Target, a HEPN domain-containing protein from Pyrobaculum sp.: MSCREILWKIKTLCRISCTAAQLTALLNAATAACDCPDLRQYRDYYTEAEPRQDIYTHPDAAHGLMAEVERCIQAPS

Starting antibody Fv, heavy and light variable domains: VH: QVQLQQSGAEVKKPGSSVKVSCKASGGTFRNYSYSWVRQAPGQGLEWMGGINPINGNINYAQKFQGRVTITADESTSTAYMELSSLRSEDTAVYYCAQLAVIFTYNGYWGKGTLVTVSS VL: SYVLTQPPSASGTPGQRVAISCSGSNSNIGVNDVHWYQQLPGAAPKLLIYSNNNRPSGVPDRFSGSNSGTSASLAISRLQSEDEADYYCAAIDSSLEAWVFGGGTKVTVL

Predicted complex (target, then binder):
Amino acid sequence: MSCREILWKIKTLCRISCTAAQLTALLNAATAACDCPDLRQYRDYYTEAEPRQDIYTHPDAAHGLMAEVERCIQAPS
Amino acid sequence: QVQLQQSGAEVKKPGSSVKVSCKASGGTFRNYSYSWVRQAPGQGLEWMGGINPINGNINYAQKFQGRVTITADESTSTAYMELSSLRSEDTAVYYCAQLAVIFTYNGYWGKGTLVTVSS
Amino acid sequence: SYVLTQPPSASGTPGQRVAISCSGSNSNIGVNDVHWYQQLPGAAPKLLIYSNNNRPSGVPDRFSGSNSGTSASLAISRLQSEDEADYYCAAIDSSLEAWVFGGGTKVTVL
Repeated sequence: MSCREILWKIKTLCRISCTAAQLTALLNAATAACDCPDLRQYRDYYTEAEPRQDIYTHPDAAHGLMAEVERCIQAPS
Repeated sequence: QVQLQQSGAEVKKPGSSVKVSCKASGGTFRNYSYSWVRQAPGQGLEWMGGINPINGNINYAQKFQGRVTITADESTSTAYMELSSLRSEDTAVYYCAQLAVIFTYNGYWGKGTLVTVSS
Repeated sequence: SYVLTQPPSASGTPGQRVAISCSGSNSNIGVNDVHWYQQLPGAAPKLLIYSNNNRPSGVPDRFSGSNSGTSASLAISRLQSEDEADYYCAAIDSSLEAWVFGGGTKVTVL
């Protein structure tokens, strides 16, 4: 998948229906395919966080991630 | 490996409410997204809403906005859907399902809960 | 009504190939993955194809998915009597911010 395809899946799928495992996989792909250095902090956050059994563990991080994804989609190629 | 155990069938009168439960087992709760999908007799599948486990956001199909309430209790690994102001056309099987599928898949569906609305 | 359009029925004899179309738009199939579900009579739907063309473990290789533009297709090769079921396409619609389904296709094995 291209960088833009991966970022679009994060923006759309993970707005509605994405699991933590799916988000982690998409972030790993995005940090490899995209030149968006600020995504690494979110990849590292979700990868290094202890698995939590709580569905609301990361509300502020999820908001910041979506803002950064949108910023990276809109950036000049 | 993963099972979605739904509550039993219900018979309801028009104007009342129903609350259906969906208990997940066999995995980590946050690895599930919960969608509610209904199927009226002889009809197709209709998405009602769901919970995004990453941020706790709940999305509703516009048709059900204002009548459906979706909640979850992580301590029991259980999601709930409550539909209010029931009408006869709400007679359907209500499924909980894991619809999000990408690199890794979650394609699990509960067996369904029949809700019958009759006078 | 259903956002994705499927034919209401399809039929074939054992051994034939049957294809089921799923028509959408640039807000769903055009930008998002398509998934296919099989619903046997009296049963809950079961995932058949995910992310356009991937088969979960246990799904025979005679089931295949494809997509082009705003349309998708499920193909069943070497049709068998146990394939008699309803088949649904599904995708996220980015404009509605919702999951959308096709109306379903009843496959009859003659």

The site was largely helical, built around target W8 to L26 and including the S17–T19 loop. Heavy CDR-H1 and CDR-H2 met that loop, CDR-H3 covered target L13, Q22 and L26, and the light chain faced target W8, K9 and R15. Numbering is sequential along each chain, and residues not marked heavy or light belong to the target. Every structure and binding outcome described here was predicted by computation, not measured.

Round 1 introduced heavy I51→L/light V31→R, and computed binding went up. Light V31 in CDR-L1 had rested against target W8; arginine kept that contact and added a backbone hydrogen bond, its long side chain plausibly suiting the broad indole ring. Heavy 51 only grazed target I16 either way, while heavy R30 gained a backbone hydrogen bond with A20. Neither mutation was tested alone, and both entered the parent sequence, the running best from which each round started.

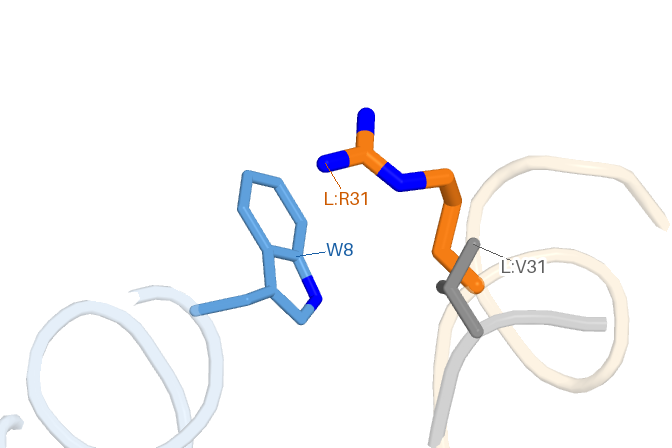
Light V31→R beside target W8, with the old side chain gray, the new one orange and target residues blue. Here and below, any dashes link polar atoms that lie close in one sampled model; the discussion ignores those that don't recur across predictions.

In round 2, heavy P53→H/N55→I underperformed the parent sequence by a wide margin in silico. In CDR-H2, heavy P53 had leaned on target C18, and heavy N55 had skimmed I55, Y56 and A62. The variant could not be placed reliably, so its contacts are unknown. Losing proline's rigidity may have reshaped the loop.

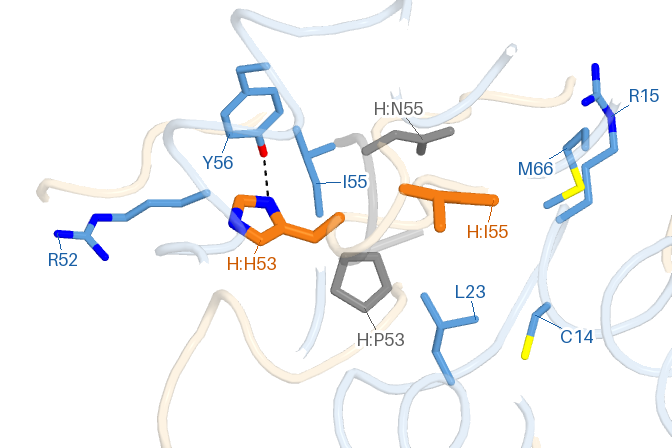
Heavy P53→H/N55→I among target residues including C14, L23, I55 and Y56.

Heavy S33→Y/I54→L, in round 3, sent computed binding sharply down. Heavy S33 in CDR-H1 had hydrogen-bonded to the backbone of target S17, and heavy I54 had nestled against C18, T19, L23 and Y46. No dependable complex emerged. Tyrosine may have been too bulky for a serine's place, though leucine's different branching could also have mattered.

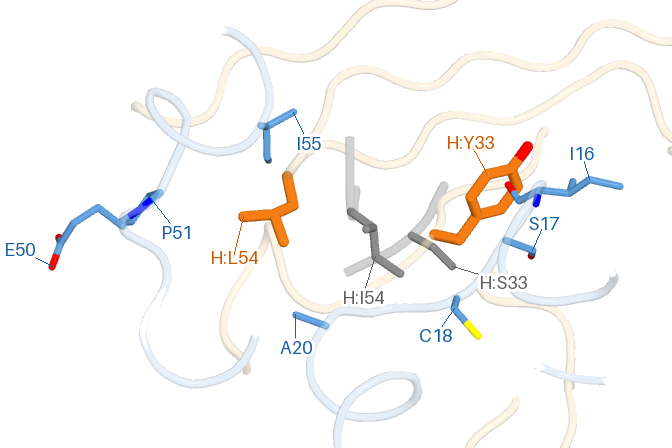
Heavy S33→Y/I54→L overlaid on the parent pose, near target I16, S17, C18 and A20.

Round 4 tested heavy N55→R alone, and computed binding went down. The asparagine's faint contact with target I55, Y56 and A62 gave way to an arginine with no lasting partner, and heavy Y105 lost its contact with A21. This mostly nonpolar patch probably offered little to a positive charge.

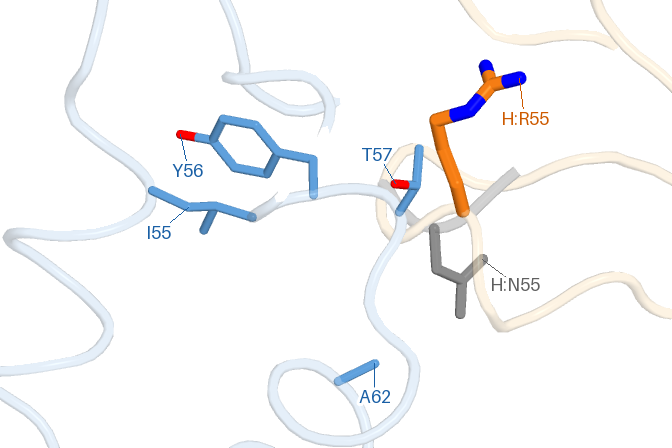
Heavy N55→R with target I55, Y56, T57 and A62.

With heavy A100→Q in round 5, computed binding fell steeply. This CDR-H3 alanine had fitted against target L13 and S17, with a backbone hydrogen bond to Q22. The glutamine variant had no trustworthy placement, suggesting that the space was too tight for a longer, polar side chain.

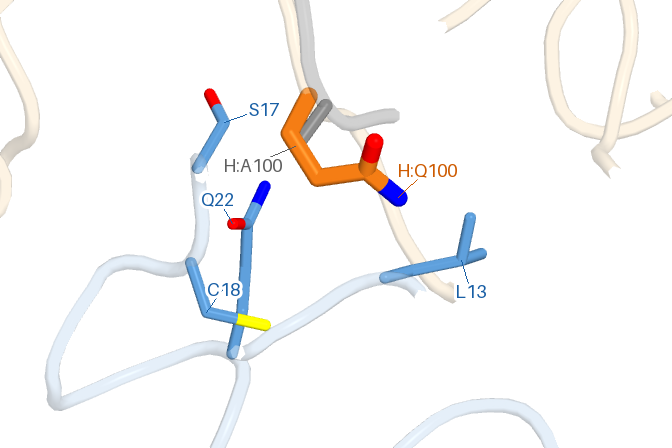
Heavy A100→Q with target L13, S17, C18 and Q22.

Round 6 paired heavy N59→R/light D33→N and strongly underperformed in silico. Light D33 in CDR-L1 had formed a salt bridge with target K9, and heavy N59 in CDR-H2 had lain at the edge of R15 and I16. The binding mode became uncertain. Removing an acid beside K9 and adding a base near R15 could each have been electrostatically costly.

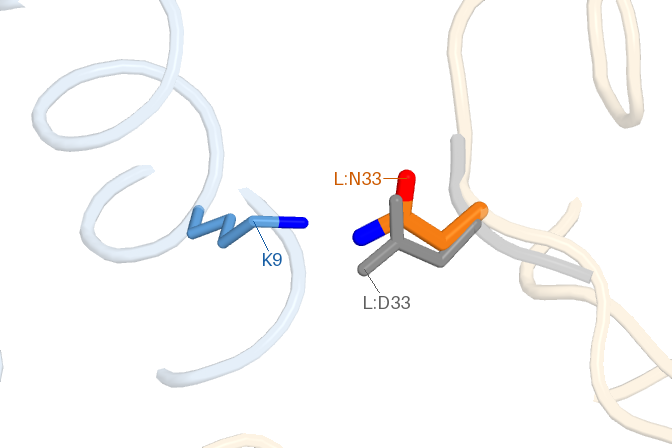
Light D33→N overlaid on the parent pose, beside target K9.

For heavy I102→T/light R31→G, in round 7, computed binding went far down. Heavy I102 in CDR-H3 had touched target L13, Q22 and L26, and light R31 had lain against W8. The prediction settled on no convincing arrangement. Glycine left no side chain to cover W8, a possible cause, but its effect could not be separated from the threonine's.

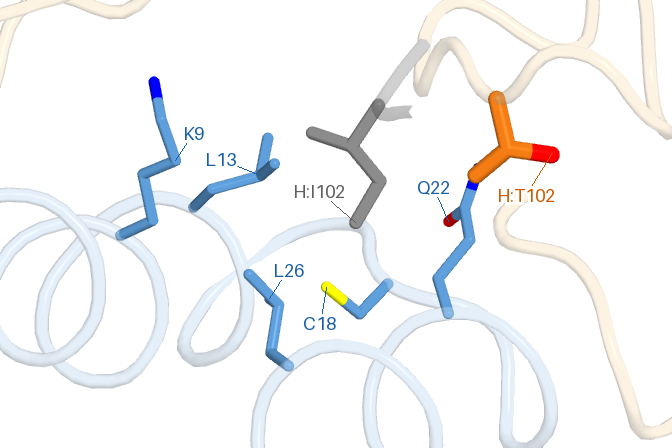
Heavy I102→T overlaid on the parent pose, near target K9, L13, Q22 and L26.

Round 8, heavy P53→L/light R31→F, also brought a large drop in computed binding. It replaced the proline against target C18 and the arginine against W8, and left no reliable model. Phenylalanine could in principle stack with tryptophan, but is less adaptable than arginine. As in round 2, losing the proline was another candidate explanation.

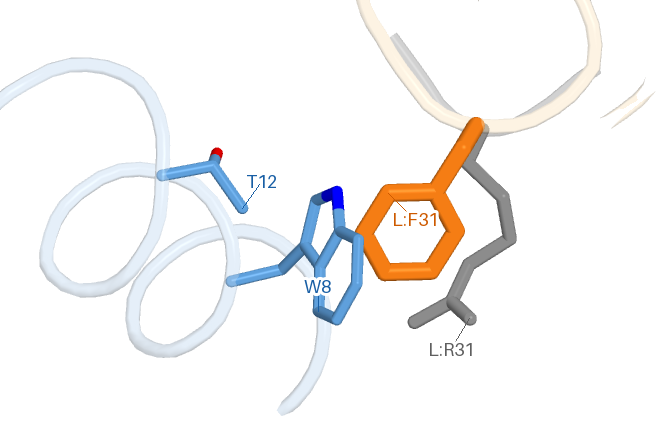
Light R31→F overlaid on the parent pose, with target W8 and T12.

The single mutation light W99→L badly underperformed in silico in round 9. This CDR-L3 tryptophan had pressed against target L13 and hydrogen-bonded to S17. Leucine is smaller and has no side-chain donor, so it probably could not fill either role, and the complex was no longer predicted with confidence.

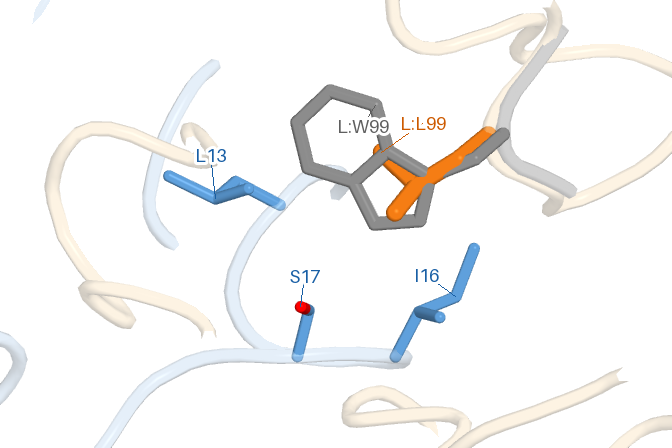
Light W99→L overlaid on the parent pose, with target L13, I16 and S17.

Computed binding went down heavily in round 10, with heavy A100→N/light D33→N. The variant, which could not be positioned with any certainty, put a larger polar group where alanine had met target L13 and S17 and removed the charge paired with K9. Crowding at heavy 100 would agree with round 5, although the lost acid may have contributed.

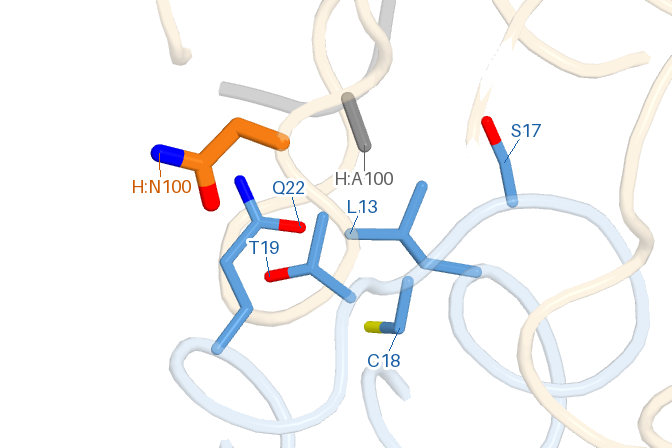
Heavy A100→N overlaid on the parent pose, near target L13, S17 and Q22.

Round 11 made heavy N55→F/F103→R, which underperformed in silico. Unlike the asparagine, heavy F55 reached well into a hydrophobic patch of target C14, L23, A62, L65 and M66. Heavy R103 in CDR-H3, however, held nothing steadily where phenylalanine had covered M1, A25 and L26. The binder shifted: heavy R30 reached T57, heavy N31 took over its backbone bond with A20, and heavy S33 and N52 lost hydrogen bonds to S17 and R15. The new packing apparently did not repay these losses.

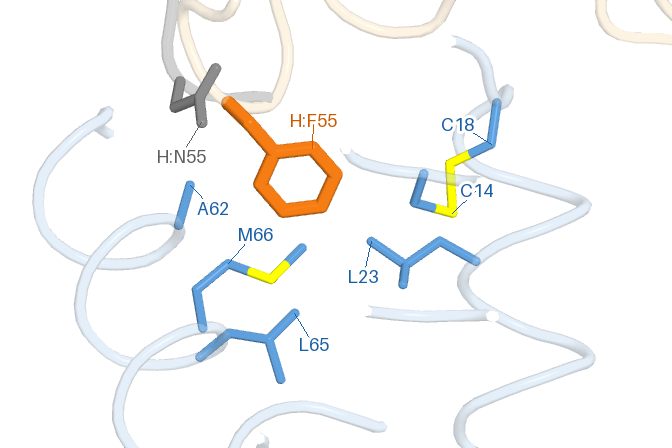
Heavy N55→F with target C14, L23, A62, L65 and M66, the old binder overlaid on the new pose.

In round 12, heavy I54→E/F103→I drove computed binding far down. Both original residues had made largely nonpolar contacts, heavy I54 around target C18 and L23 and heavy F103 around A25 and L26. No credible complex was obtained. Burying a carboxylate at heavy 54 would be costly, and isoleucine may have lacked the ring's reach.

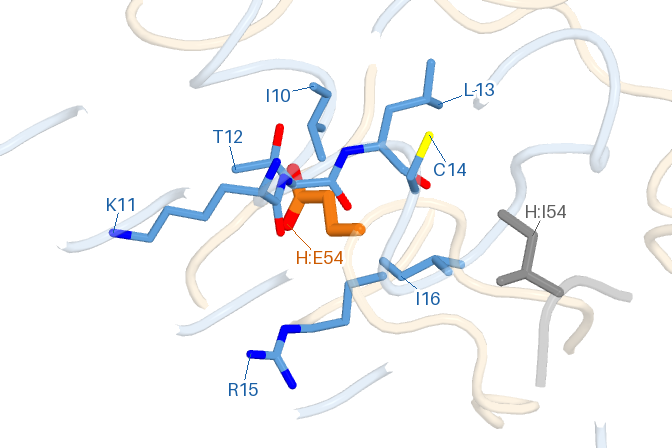
Heavy I54→E overlaid on the parent pose, with target I10 through I16.

Heavy F103→L/Y105→D lowered computed binding in round 13. Heavy L103 retained target M1 but not A25 or L26, and heavy D105 gave up the tyrosine's contacts with A21 and Q22. Heavy V101 and I102 picked up L13 and K9, while heavy A100 slipped off L13 and S17 and heavy S33 lost its hydrogen bond. Smaller side chains seemingly left CDR-H3 less well seated on this helix.

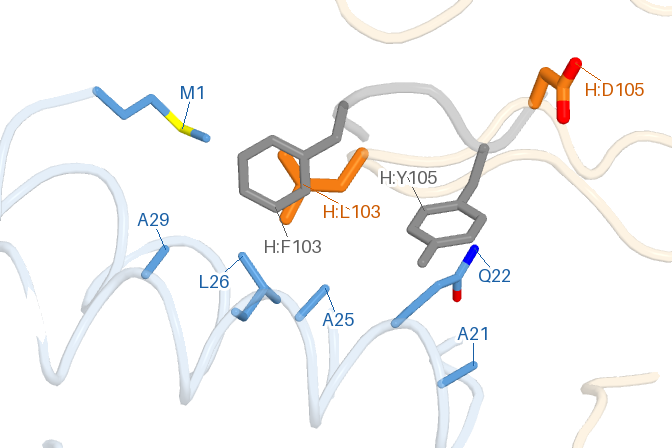
Heavy F103→L/Y105→D with target M1, A21, Q22, A25, L26 and A29.

Round 14 tried heavy G56→R/V101→A, and it greatly underperformed in silico. Heavy G56 in CDR-H2 had only brushed target Y56, as heavy V101 in CDR-H3 had Q22, so the old contacts did not explain the result, and no new ones could be assigned. The CDR-H2 turn may have relied on glycine's backbone freedom.

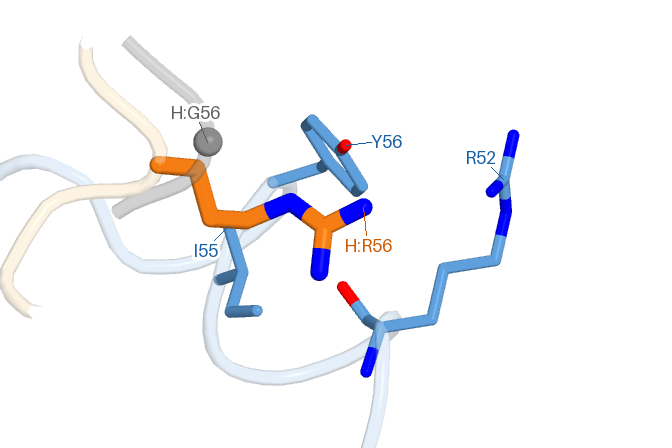
Heavy G56→R overlaid on the parent pose, near target R52, I55 and Y56.

Under heavy A100→V/light R31→F, in round 15, computed binding dropped a long way. Valine added branched bulk where alanine had met target L13 and S17, and phenylalanine again replaced the arginine on W8. With no dependable structure, either could have been responsible, but all three larger residues tried at heavy 100 were consistent with a size limit.

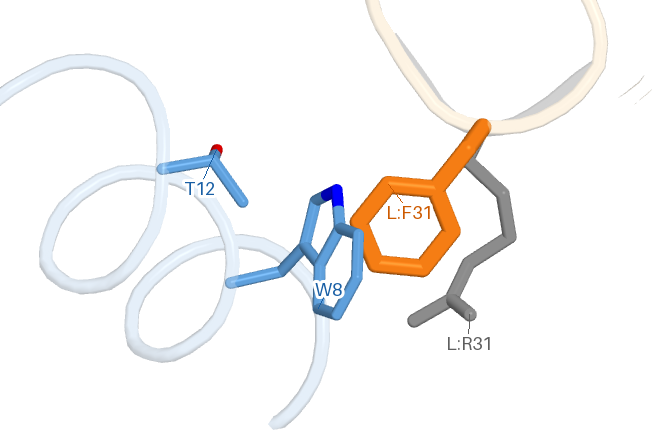
Light R31→F overlaid on the parent pose, beside target W8 and T12.

Round 16 combined heavy S33→N/Y105→F, and computed binding went down markedly. Heavy S33 had bonded to the target S17 backbone, and heavy Y105 had lain along A21 and Q22. The variant's orientation was unresolved. Asparagine, like tyrosine earlier, may have crowded the loop, though the missing hydroxyl at heavy 105 could not be ruled out.

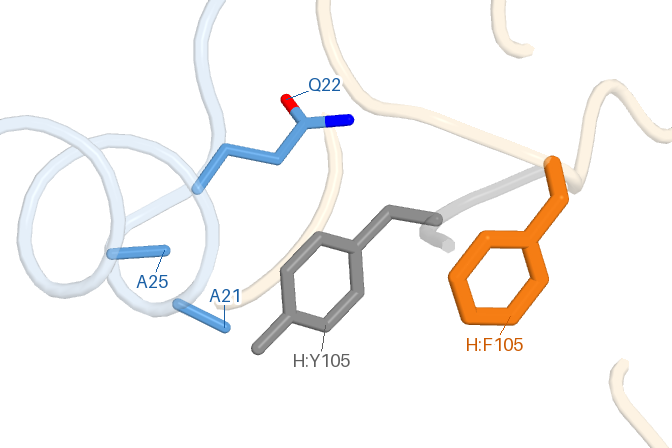
Heavy Y105→F overlaid on the parent pose, with target A21, Q22 and A25.

Round 17 brought heavy S35→T/I102→D, which outperformed the parent sequence in silico. Heavy S35 in CDR-H1 had had no steady partner, whereas threonine hydrogen-bonded to target S17. Heavy D102 left the isoleucine's L13, Q22 and L26 contacts for M1 and K9, where the lysine's charge plausibly suited an acid. Heavy R30 gained hydrogen bonds with A21 and T24, and heavy L51 a backbone bond with C18. Meanwhile heavy S33 lost its bond to S17, heavy N52 left I16 and heavy I54 left C18. The gain belonged to the pair, and both mutations were carried forward.

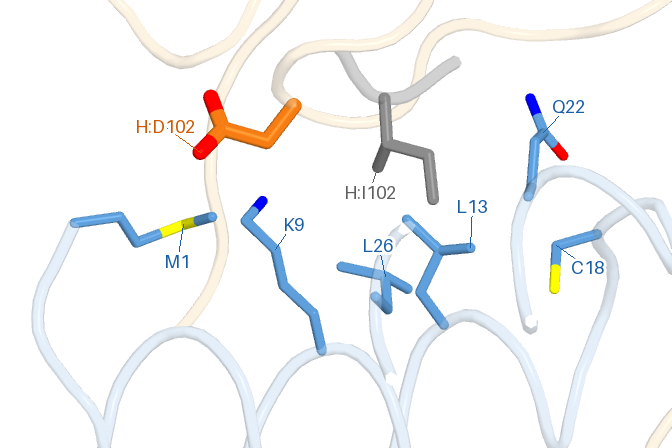
Heavy I102→D with target M1, K9, L13, Q22 and L26.

Light N54→K, in round 18, raised computed binding. Neither asparagine nor lysine at this CDR-L2 position touched the target steadily. Elsewhere, heavy L51 gained contact with target P51 and heavy D102 no longer lay as closely against K9. The contacts offered no clear reason for the improvement. The mutation was kept.

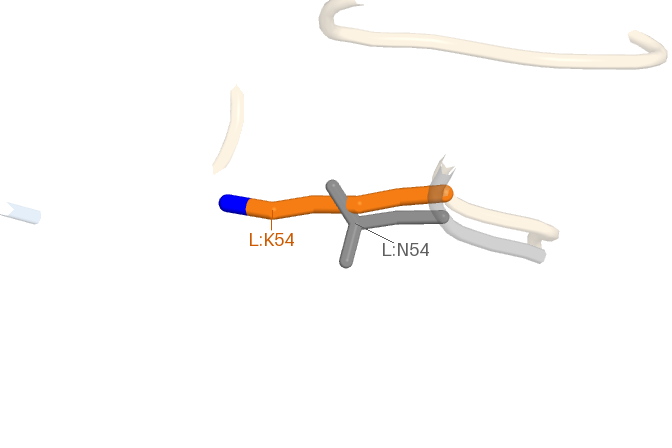
Light N54→K, with no target residue close enough to be drawn.

The best design overall came from round 18 and carried heavy S35→T/I51→L/I102→D and light V31→R/N54→K. It far outperformed the starting antibody in silico, with a confidently predicted interface.

Final sequence: VH: QVQLQQSGAEVKKPGSSVKVSCKASGGTFRNYSYTWVRQAPGQGLEWMGGLNPINGNINYAQKFQGRVTITADESTSTAYMELSSLRSEDTAVYYCAQLAVDFTYNGYWGKGTLVTVSS VL: SYVLTQPPSASGTPGQRVAISCSGSNSNIGRNDVHWYQQLPGAAPKLLIYSNNKRPSGVPDRFSGSNSGTSASLAISRLQSEDEADYYCAAIDSSLEAWVFGGGTKVTVL

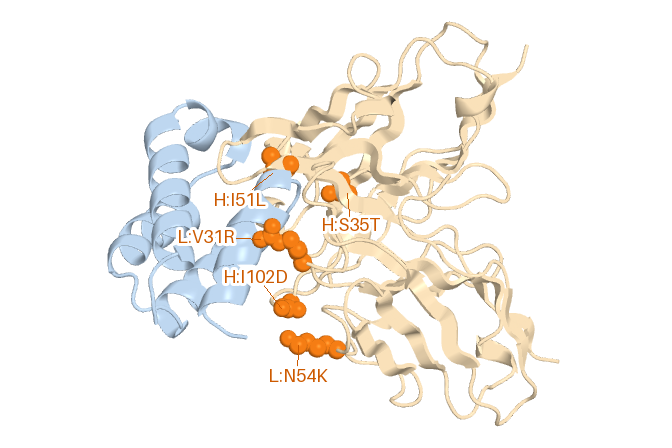
The final complex, with the target pale blue, the binder pale orange and side chains that differ from the start as orange spheres.

Taken together, the predictions favored a binder that matched the target's basic residues with acids and covered its nonpolar surfaces. In the final model, light D33 and heavy D102 formed salt bridges with target K9, light E97 paired with R15, and light R31 and N32 held W8. Light W99 and I92 covered L13, the aromatic heavy F103 spanned M1, A25, L26 and A29, and heavy P53 and I54 lay on the hydrophobic surface around C14 and L23. Hydrogen bonds secured the middle of the site, from heavy T35 to S17, heavy N52 and N59 to the backbone around R15, and heavy R30 to A20, A21 and T24.

The clearest computed preferences, from single mutations, were for alanine over glutamine at heavy 100, tryptophan over leucine at light 99, asparagine over arginine at heavy 55 and, without a visible contact, lysine over asparagine at light 54. Paired mutations argued more tentatively against enlarging heavy S33, replacing heavy P53, G56, F103 or Y105, charging heavy 54, neutralizing light D33, or putting glycine or phenylalanine at light 31. Heavy 102 did not need to stay hydrophobic. Overall, the models favored compact side chains against the S17 loop, broad nonpolar ones on the helices, and charges placed where the target offered a partner.